# Shaping an antibody against a DUF721 protein

Target, a DUF721 domain-containing protein from Saprospirales (possibly a single domain of it): MRQTNDQTLKEALYAFLNTNEKVKNKLFLAKINDFWQSKMGASITRYTTNVELKKHTLYFTITSAPLRHELSFSKEKIKEMMNEMLGESFVEEVVIR

Starting antibody Fv: VH: DVQLQQSGAELVRPGASVKLSCKASGYTFTYLSVHWVKQTPVHGLEWIGAIGRIFDGTAYSQKFKGKATKTADKSSSTAYMELRSLTSEDSAVYYCTILTFDGPGFLYWGQGTLVTVSS VL: DIVMTQSPKSMSMSVGERVTLSCKASENIYDSLSWYQQKPEQSPKLLIYGISSRHTGVPDRFTGSGSATDFTLTLSSVQAEDLADYYCGQDNIFPLTFGAGTKLELK

Here is the predicted structure of the unmutated complex.
Amino acid sequence: MRQTNDQTLKEALYAFLNTNEKVKNKLFLAKINDFWQSKMGASITRYTTNVELKKHTLYFTITSAPLRHELSFSKEKIKEMMNEMLGESFVEEVVIR
Amino acid sequence: DVQLQQSGAELVRPGASVKLSCKASGYTFTYLSVHWVKQTPVHGLEWIGAIGRIFDGTAYSQKFKGKATKTADKSSSTAYMELRSLTSEDSAVYYCTILTFDGPGFLYWGQGTLVTVSS
Amino acid sequence: DIVMTQSPKSMSMSVGERVTLSCKASENIYDSLSWYQQKPEQSPKLLIYGISSRHTGVPDRFTGSGSATDFTLTLSSVQAEDLADYYCGQDNIFPLTFGAGTKLELK
């Protein structure tokens, strides 16, 4: 961080917000992974090969086509459940792939 | 193996409603989506929609929105489909079928329920 | 919606002839293509899934092939018990859709 003038303080603030956003996304992804494991159980999570949170979009990679279909019926419910668990409306979109 | 037992044939009047049932038994699949398919000589097989067992989410073909409503009772392993405001165009055989998470396409089918709408 | 187009609409064949049924998807459905057999007054019965995988108990005279949008079901030698309606169906994207079917008849 640079010293002491209004521009330096703005740059510090923006860097802090960017760093906090990355930290927040990692924290939220960890919470989402824990919730997915506990809520769905092994019979579902064995078909989940990847979970990613990119900004406000949550991606699930699912190796079973029938499971992808079922989860796709429920994208809005998954979004609602995740945001309730997170305590804020952070997830804006769920993608099942 | 999973077996799907559907409710019996229905003879109903135009404007009435009917509630069809599909009971699953057999193999211990944990979560299965139940799908409903209409069959007529004119249109062949038409997918109506599905109800998921994980979240009870529903999907409908646009053609059948407002016509069909699906529910499930997890304690009895039974899915239901209600058809409303029946017309002669709703006369058909209605199948329930399911997908498993590790299985092929529609492997398990009910025996079909004949619905006849007649004045 | 993905339109599944089957041809021909019906076909008359003699026992022992080779039969090829066509199914065409209006967009790429990858490997999410299944074939179903339906005999009179019976439920549909899965024959082929994943384009070319035979379900257990399906005779090896039934062969599925194709890719992306163009698929075929081939019977190498038609038998009398093969009289049925044959449907293709896709489960790649909702709404799930079926072809209109092909009726196979003996001469």
């Amino acid at each position: 961080m640079r010293q002491t003038n209004d521009q330096t303080l703005k740059e510090a603030l923006y860097a802090f917000l960017n760093t906090n956003e990355k930290v927040k996304n990692k924290l939220f992804l960890a919470k989402i992974n824990d919730f997915w494991q506990s809520k769905m159980g092994a019979s579902i999570t064995r078909y989940t090969t990847n979970v990613e949170l990119k900004k406000h979009t949550l991606y699930f990679t699912i190796t079973s086509a029938p499971l992808r279909h079922e989860l796709s019926f429920s994208k809005e419910k998954i979004k609602e459940m995740m945001n309730e668990m997170l305590g804020e409306s952070f997830v804006e979109e769920v993608v099942i792939r | 193996d999973v077996q799907l037992q559907q409710s019996g044939a229905e003879l109903v009047r135009p404007g009435a409603s009917v509630k069809l049932s599909c009971k699953a038994s057999g193999y211990t699949f944990t979560y299965l989506s139940v799908h409903w398919v209409k069959q007529t000589p004119v249109h062949g097989l038409e997918w109506i929609g599905a109800i998921g067992r994980i979240f009870d989410g529903t999907a409908y073909s646009q053609k059948f929105k407002g016509k069909a409503t699906k529910t499930a009772d997890k304690s009895s392993s039974t899915a239901y489909m209600e058809l409303r405001s029946l017309t002669s165009e709703d006369s058909a055989v209605y199948y329930c079928t399911i997908l498993t998470f590790d299985g092929p396409g529609f492997l398990y089918w009910g025996q079909g329920t004949l619905v006849t709408v007649s004045s | 919606d993905i339109v599944m187009t089957q041809s021909p609409k019906s076909m008359s064949m003699s026992v022992g002839e080779r039969v090829t049924l066509s199914c065409k998807a209006s967009e790429n459905i990858y490997d999410s293509l299944s074939w179903y057999q339906q005999k009179p007054e019976q439920s549909p019965k899965l024959l082929i899934y994943g384009i070319s995988s035979r379900h257990t108990g399906v005779p090896d005279r039934f062969t599925g092939s194709g890719s992306a949008t163009d698929f075929t079901l081939t019977l190498s030698s038609v038998q009398a018990e093969d009289l049925a309606d044959y449907y293709c169906g896709q489960d790649n994207i909702f709404p799930l859709t079926f072809g209109a079917g092909t009726k196979l008849e003996l001469k």

The site is mostly helical, offering hydrophobic residues such as M40, I44, L67 and F73 alongside polar H69, E70 and K77. H: and L: mark the antibody's heavy and light chains, each numbered sequentially; unprefixed residues belong to the target. Every structure and effect described here comes from computation, not measurement.

## Variant 1

Problem: H:F101 packs against I44, Y47 and L67 and hydrogen-bonds through its backbone to S64, while L:F94 rests on H69 and F73. Is the H:F101V, L:F94I variant predicted to out-bind the starting design?

Solution: Yes, and both swaps carry forward. H:V101 keeps Y47, L67 and the S64 bond; L:I94 keeps F73. Compact branched side chains may fit more easily than rings, but the contacts do not explain the gain or show which swap supplies it.

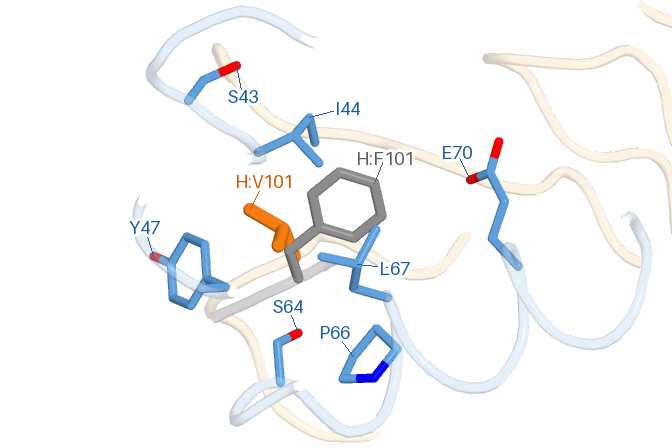
H:F101V near I44, Y47, S64 and L67, with the old side chain gray, the new one orange and target residues blue. Throughout, dashed lines are the polar contacts of just the one model drawn; only those that persist from model to model count as bonds in the text.

## Variant 2

Problem: H:F29 only grazes S43. Assume H:F29Y is introduced. Is binding predicted to drop?

Solution: No, it is predicted to stay about level, and the swap is left behind. The tyrosine makes no stable target contact, so this position probably contributes little.

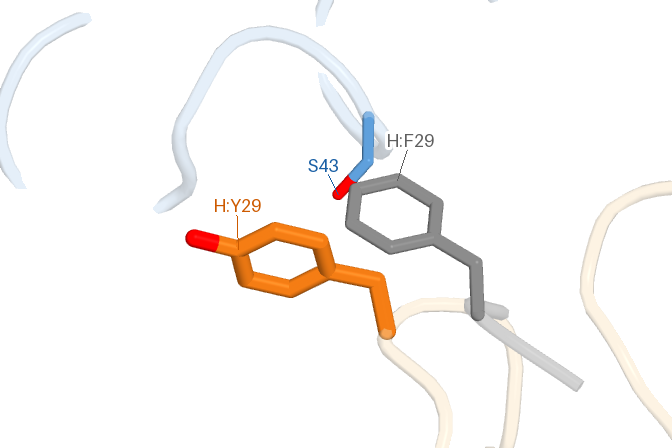
H:F29Y beside S43.

## Variant 3

Problem: H:F29 brushes S43, H:S33 and H:G52 brush E70 and F73, and H:D56 brushes K77. Suppose H:F29T, H:S33D, H:G52L and H:D56Q are introduced. What happens to predicted binding?

Solution: It weakens sharply, and the swaps are discarded. No reliable pose emerges. Aspartate may repel E70 and leucine may crowd it, but neither is tested alone.

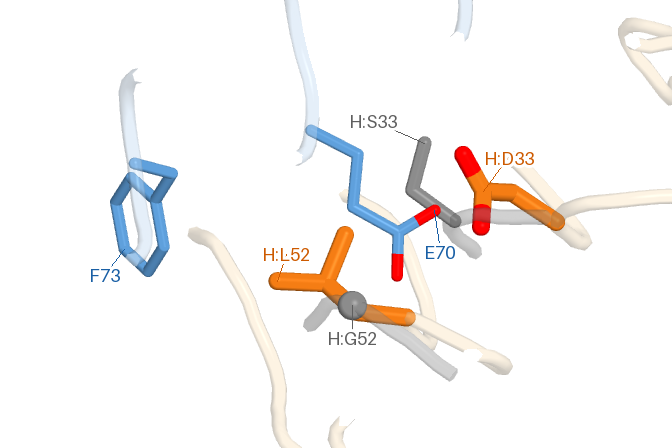
H:S33D and H:G52L near E70 and F73.

## Variant 4

Problem: H:S33 lightly touches E70 and F73. H:F55 nestles among M40, S74, K77, I78 and M81, with a backbone hydrogen bond to K77. What is the predicted outcome of H:S33V with H:F55W?

Solution: A large reduction, so neither stays. The model cannot place the antibody with confidence. Both side chains grow, and either might overfill its space.

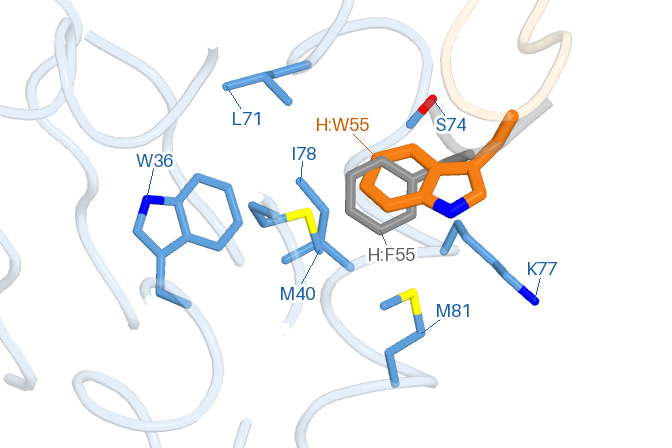
H:F55W among W36, M40, K77, I78 and M81.

## Variant 5

Problem: H:F55 occupies that same pocket, and H:L99 lies against P66. Is the H:F55L, H:L99I variant predicted to out-bind the best design so far?

Solution: No, it falls short and is set aside. H:I99 still meets P66, while H:L55 keeps M40, S74 and I78 but loses K77 and M81. Poorer pocket filling is the likelier cause.

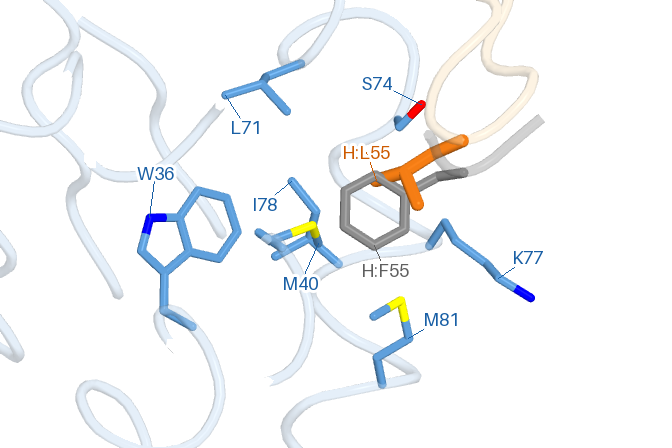
H:F55L among M40, S74, K77, I78 and M81.

## Variant 6

Problem: H:L32 packs against P66 and L67, and H:L99 against P66. H:T100 skims P66, and L:N92 skims H69. Assume H:L32Y, H:L99V, H:T100S and L:N92D are introduced. Is binding predicted to drop?

Solution: No, it is expected to hold roughly steady, and none is adopted. L:D92 forms a salt bridge with R68, and positions H:99 and H:100 keep their contacts. However, H:Y32 merely grazes E70, and H:I54 loses M40. The new charge pair may offset the lost packing.

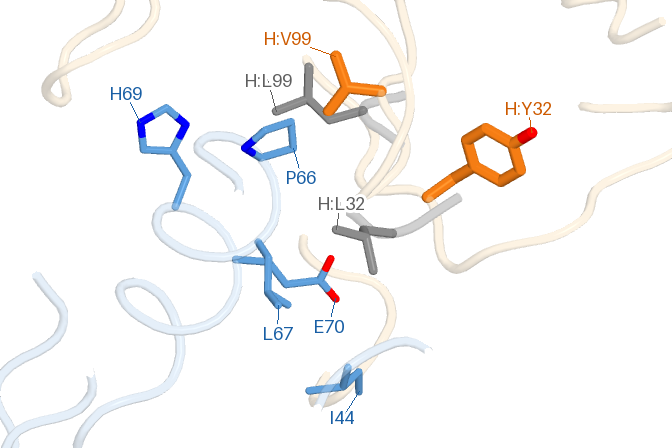
H:L32Y and H:L99V near P66, L67 and E70.

## Variant 7

Problem: H:S33 makes only glancing contact with E70 and F73. Suppose H:S33A is introduced. What happens to predicted binding?

Solution: It improves, and the swap is kept. H:A33 hydrogen-bonds to E70 through its backbone. Removing the hydroxyl may let the loop settle closer to the helix.

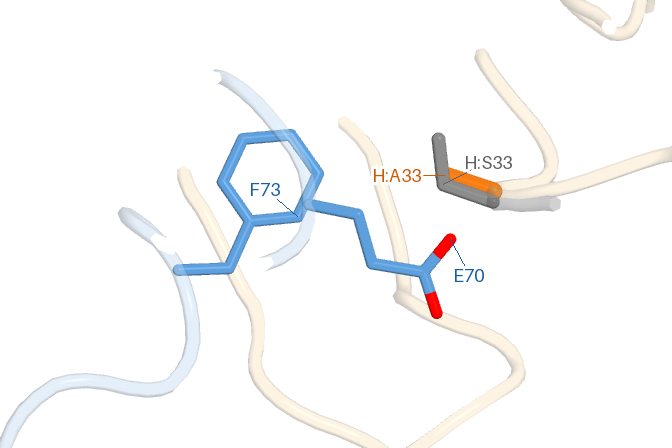
H:S33A beside E70 and F73.

## Variant 8

Problem: H:G57 just reaches F73 and S74. What is the predicted outcome of H:G57K?

Solution: A reduction, so glycine stays. The lysine packs against F73 and S74, and H:I54 gains I44. Yet H:I54 loses M40, and H:L32 loses P66 and L67. With these neighbors, the longer side chain may shift the antibody at the expense of hydrophobic packing.

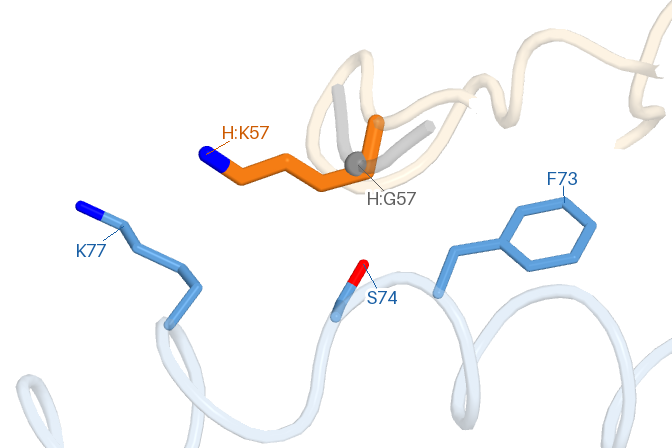
H:G57K near F73, S74 and K77.

## Variant 9

Problem: H:F29 brushes S43, H:D102 brushes Y47, L:S32 has no lasting target contact, and L:D91 makes a backbone hydrogen bond to H69. Is a variant with H:F29Y, H:D102L, L:S32G and L:D91S predicted to out-bind the best design so far?

Solution: No, it falls short and is dropped. H:Y29 now packs against S43, while the other swapped positions contact the target much as before. H:L32 gains a backbone bond to E70 but loses P66. That loss may matter, though no single swap can be blamed.

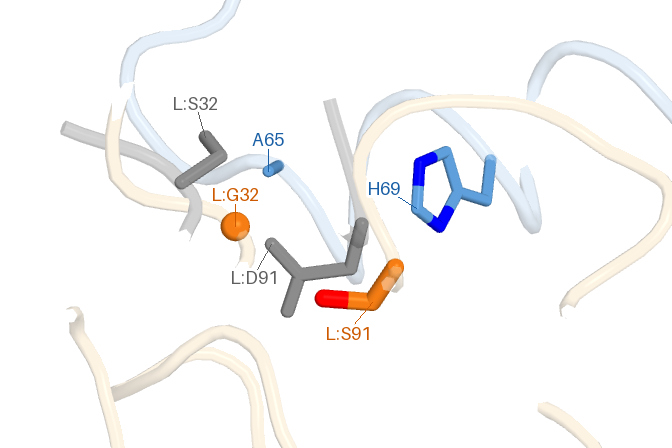
L:D91S and L:S32G with A65 and H69.

## Variant 10

Problem: H:F55 sits against M40, S74, K77, I78 and M81. Assume H:F55L is introduced alone. Is binding predicted to drop?

Solution: Yes, it is predicted to drop, so phenylalanine stays. Leucine loses K77, as in variant 5, although it holds M81 here. H:I54 gains I44 and H:G57 gains a backbone bond to S74, without making up the difference. A flat ring probably fills this pocket better.

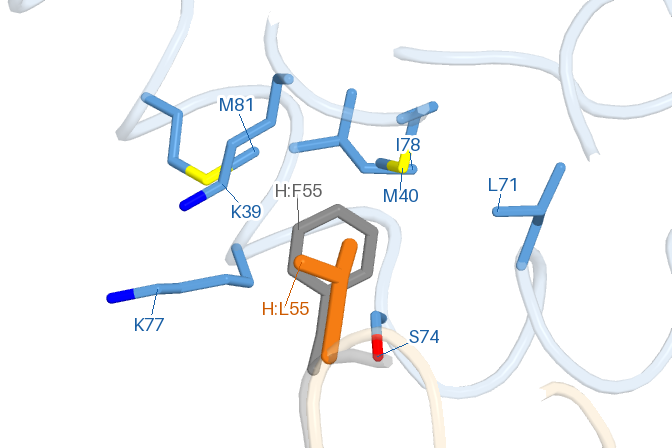
H:F55L among M40, S74, K77, I78 and M81.

## Variant 11

Problem: H:G52 skims E70 and F73. H:I54 packs against M40 and E70, and H:V101 against I44, Y47 and L67. Backbone bonds link H:I54 to E70, H:V101 to S64 and L:D91 to H69. Suppose H:G52E, H:I54L, H:V101I and L:D91R are introduced. What happens to predicted binding?

Solution: It weakens greatly, and all are rejected. With no dependable pose, the cause is uncertain; glutamate next to E70 could bring both crowding and repulsion.

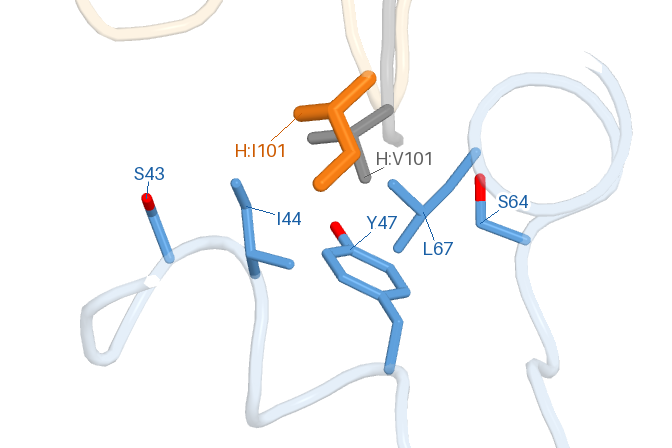
H:V101I near I44, Y47, S64 and L67.

## Variant 12

Problem: H:L32 rests on P66 and L67, and H:I54 on M40 and E70. H:G57 grazes F73 and S74, while L:S32 makes no consistent contact. What is the predicted outcome of H:L32M, H:I54Y, H:G57L and L:S32W?

Solution: A steep reduction, and none carries forward. The model finds no convincing arrangement. Added bulk in the H:54–57 stretch may obstruct the helices, though the other swaps could contribute.

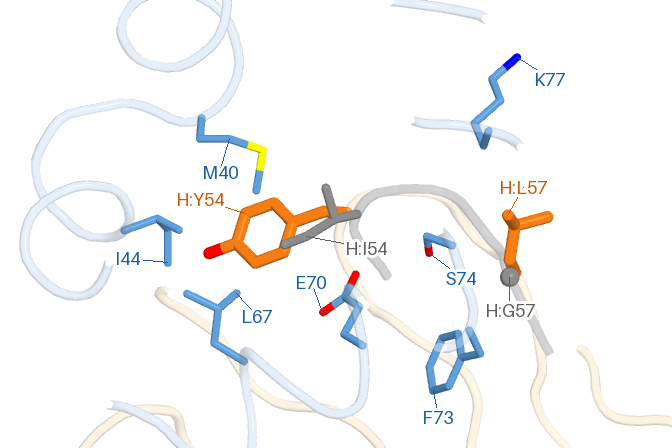
H:I54Y and H:G57L near M40, E70, F73 and S74.

## Variant 13

Problem: H:I54 contacts M40 and E70. H:G52 lightly touches E70 and F73, H:T100 brushes P66, and H:D102 brushes Y47. Is a variant with H:G52K, H:I54Y, H:T100I and H:D102L predicted to out-bind the best design so far?

Solution: No, it falls far short and is discarded. Its pose is unreliable. Lysine could in principle pair with E70, but size may matter more than charge at H:52; the accompanying swaps leave this unresolved.

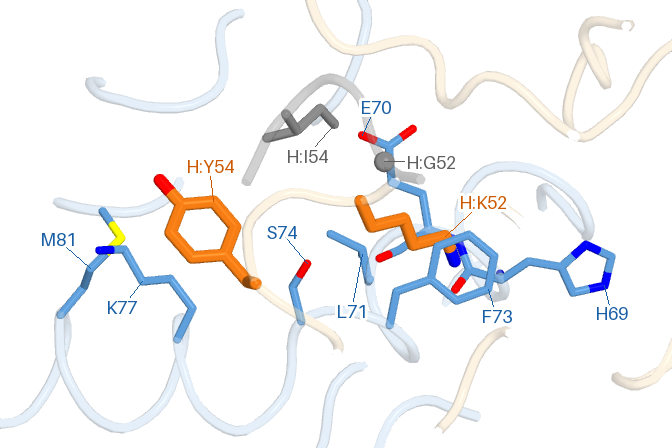
H:I54Y and H:G52K, laid onto the earlier design's pose, near E70, F73 and S74.

## Variant 14

Problem: H:A33 and H:I54 both bond to E70 through their backbones, and H:I54 also packs against M40 and E70. H:T58 skims F73, and H:T100 skims P66. Assume H:A33F, H:I54M, H:T58V and H:T100Y are introduced. Is binding predicted to drop?

Solution: Yes, it is predicted to drop heavily, so none stays. No trustworthy complex results. Phenylalanine may be too large for H:33, consistent with the variants carrying aspartate or valine there, though all include other swaps.

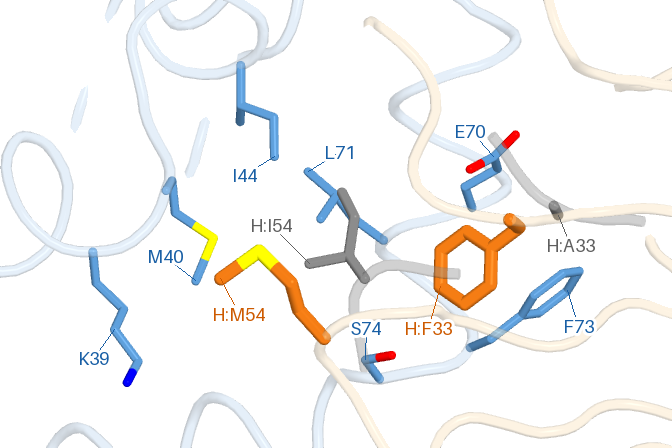
H:I54M and H:A33F near M40, E70 and F73.

## Variant 15

Problem: H:G52 grazes E70 and F73, and H:G57 grazes F73 and S74. Neither H:Y31 nor L:I29 makes steady target contact. Suppose H:Y31S, H:G52S, H:G57K and L:I29V are introduced. What happens to predicted binding?

Solution: It improves greatly, and all carry forward. H:S52 hydrogen-bonds to E70 and packs against E70 and F73, while H:K57 lies along F73, S74 and K77. H:A33 gains packing on E70, and H:F55 reaches W36. In exchange, H:R53 and H:I54 lose their backbone bonds to E70, and H:I54 stops packing against it. H:S31 and L:V29 still make no steady contact.

Since H:G57K alone lowers predicted binding, context evidently matters. The small serine may reseat the loop around E70 so that lysine fits, but no variant isolates its effect.

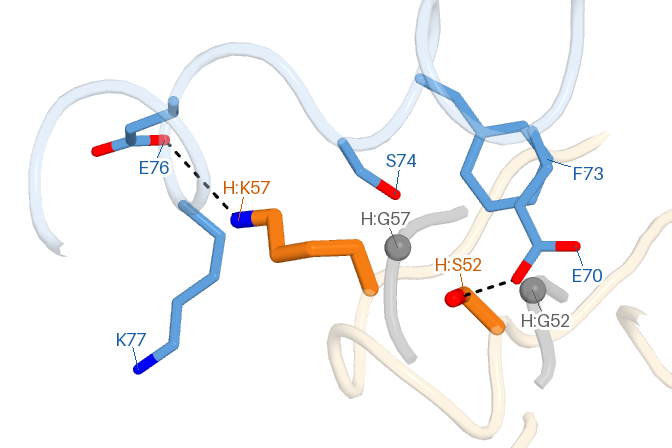
H:G57K and H:G52S near E70, F73, S74 and K77.

## Variant 16

Problem: L:L96 packs against H69. What is the predicted outcome of L:L96P?

Solution: A large reduction, so leucine stays. Proline still meets H69, but H:F55 loses W36 and H:V101 loses L67. Its rigid ring may distort the loop near where the chains meet, disturbing the heavy chain's fit.

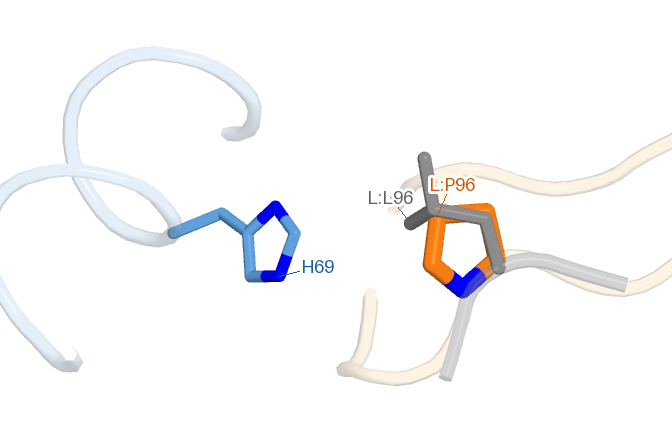
L:L96P beside H69.

## What this target wants

The best design overall is variant 15, predicted to bind far better than the start, with a confidently modelled interface. It carries H:Y31S, H:S33A, H:G52S, H:G57K, H:F101V, L:I29V and L:F94I.

Final sequence: VH: DVQLQQSGAELVRPGASVKLSCKASGYTFTSLAVHWVKQTPVHGLEWIGAISRIFDKTAYSQKFKGKATKTADKSSSTAYMELRSLTSEDSAVYYCTILTVDGPGFLYWGQGTLVTVSS VL: DIVMTQSPKSMSMSVGERVTLSCKASENVYDSLSWYQQKPEQSPKLLIYGISSRHTGVPDRFTGSGSATDFTLTLSSVQAEDLADYYCGQDNIIPLTFGAGTKLELK

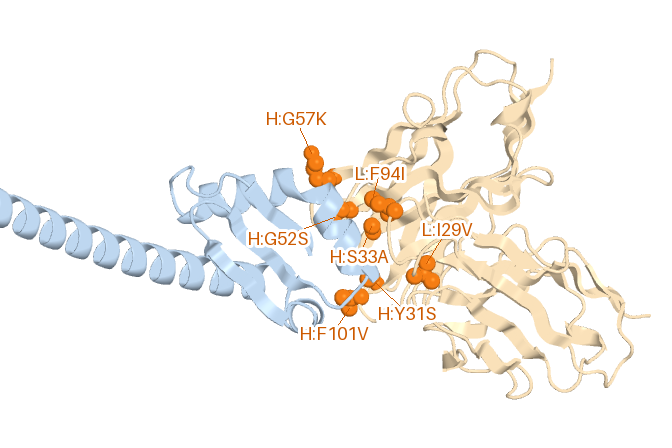
The final complex, with the target pale blue, the binder pale orange and side chains that differ from the start as orange spheres.

The predictions favor phenylalanine at H:55, filling the pocket lined by W36, M40, L71, S74, K77, I78 and M81. Around it they favor medium-sized hydrophobic side chains: H:I54 on M40, H:L32 on P66 and L67, H:L99 on P66, and H:V101 on I44, Y47 and L67. On the light chain, L:I94 covers H69 and F73, and L:L96 meets H69. Backbone bonds from H:V101 to S64 and L:D91 to H69 add polar anchors.

Facing E70 and F73, the predictions favor small residues: alanine at H:33 and serine at H:52, with H:A50 and H:A59 also lying against F73. Lysine at H:57 is favored only together with the other swaps of variant 15.

They argue against leucine at H:55 and proline at L:96. Bulky or charged residues at H:33 and H:52, tryptophan at H:55 and replacements for H:I54 also look risky, although that evidence comes only from combined swaps.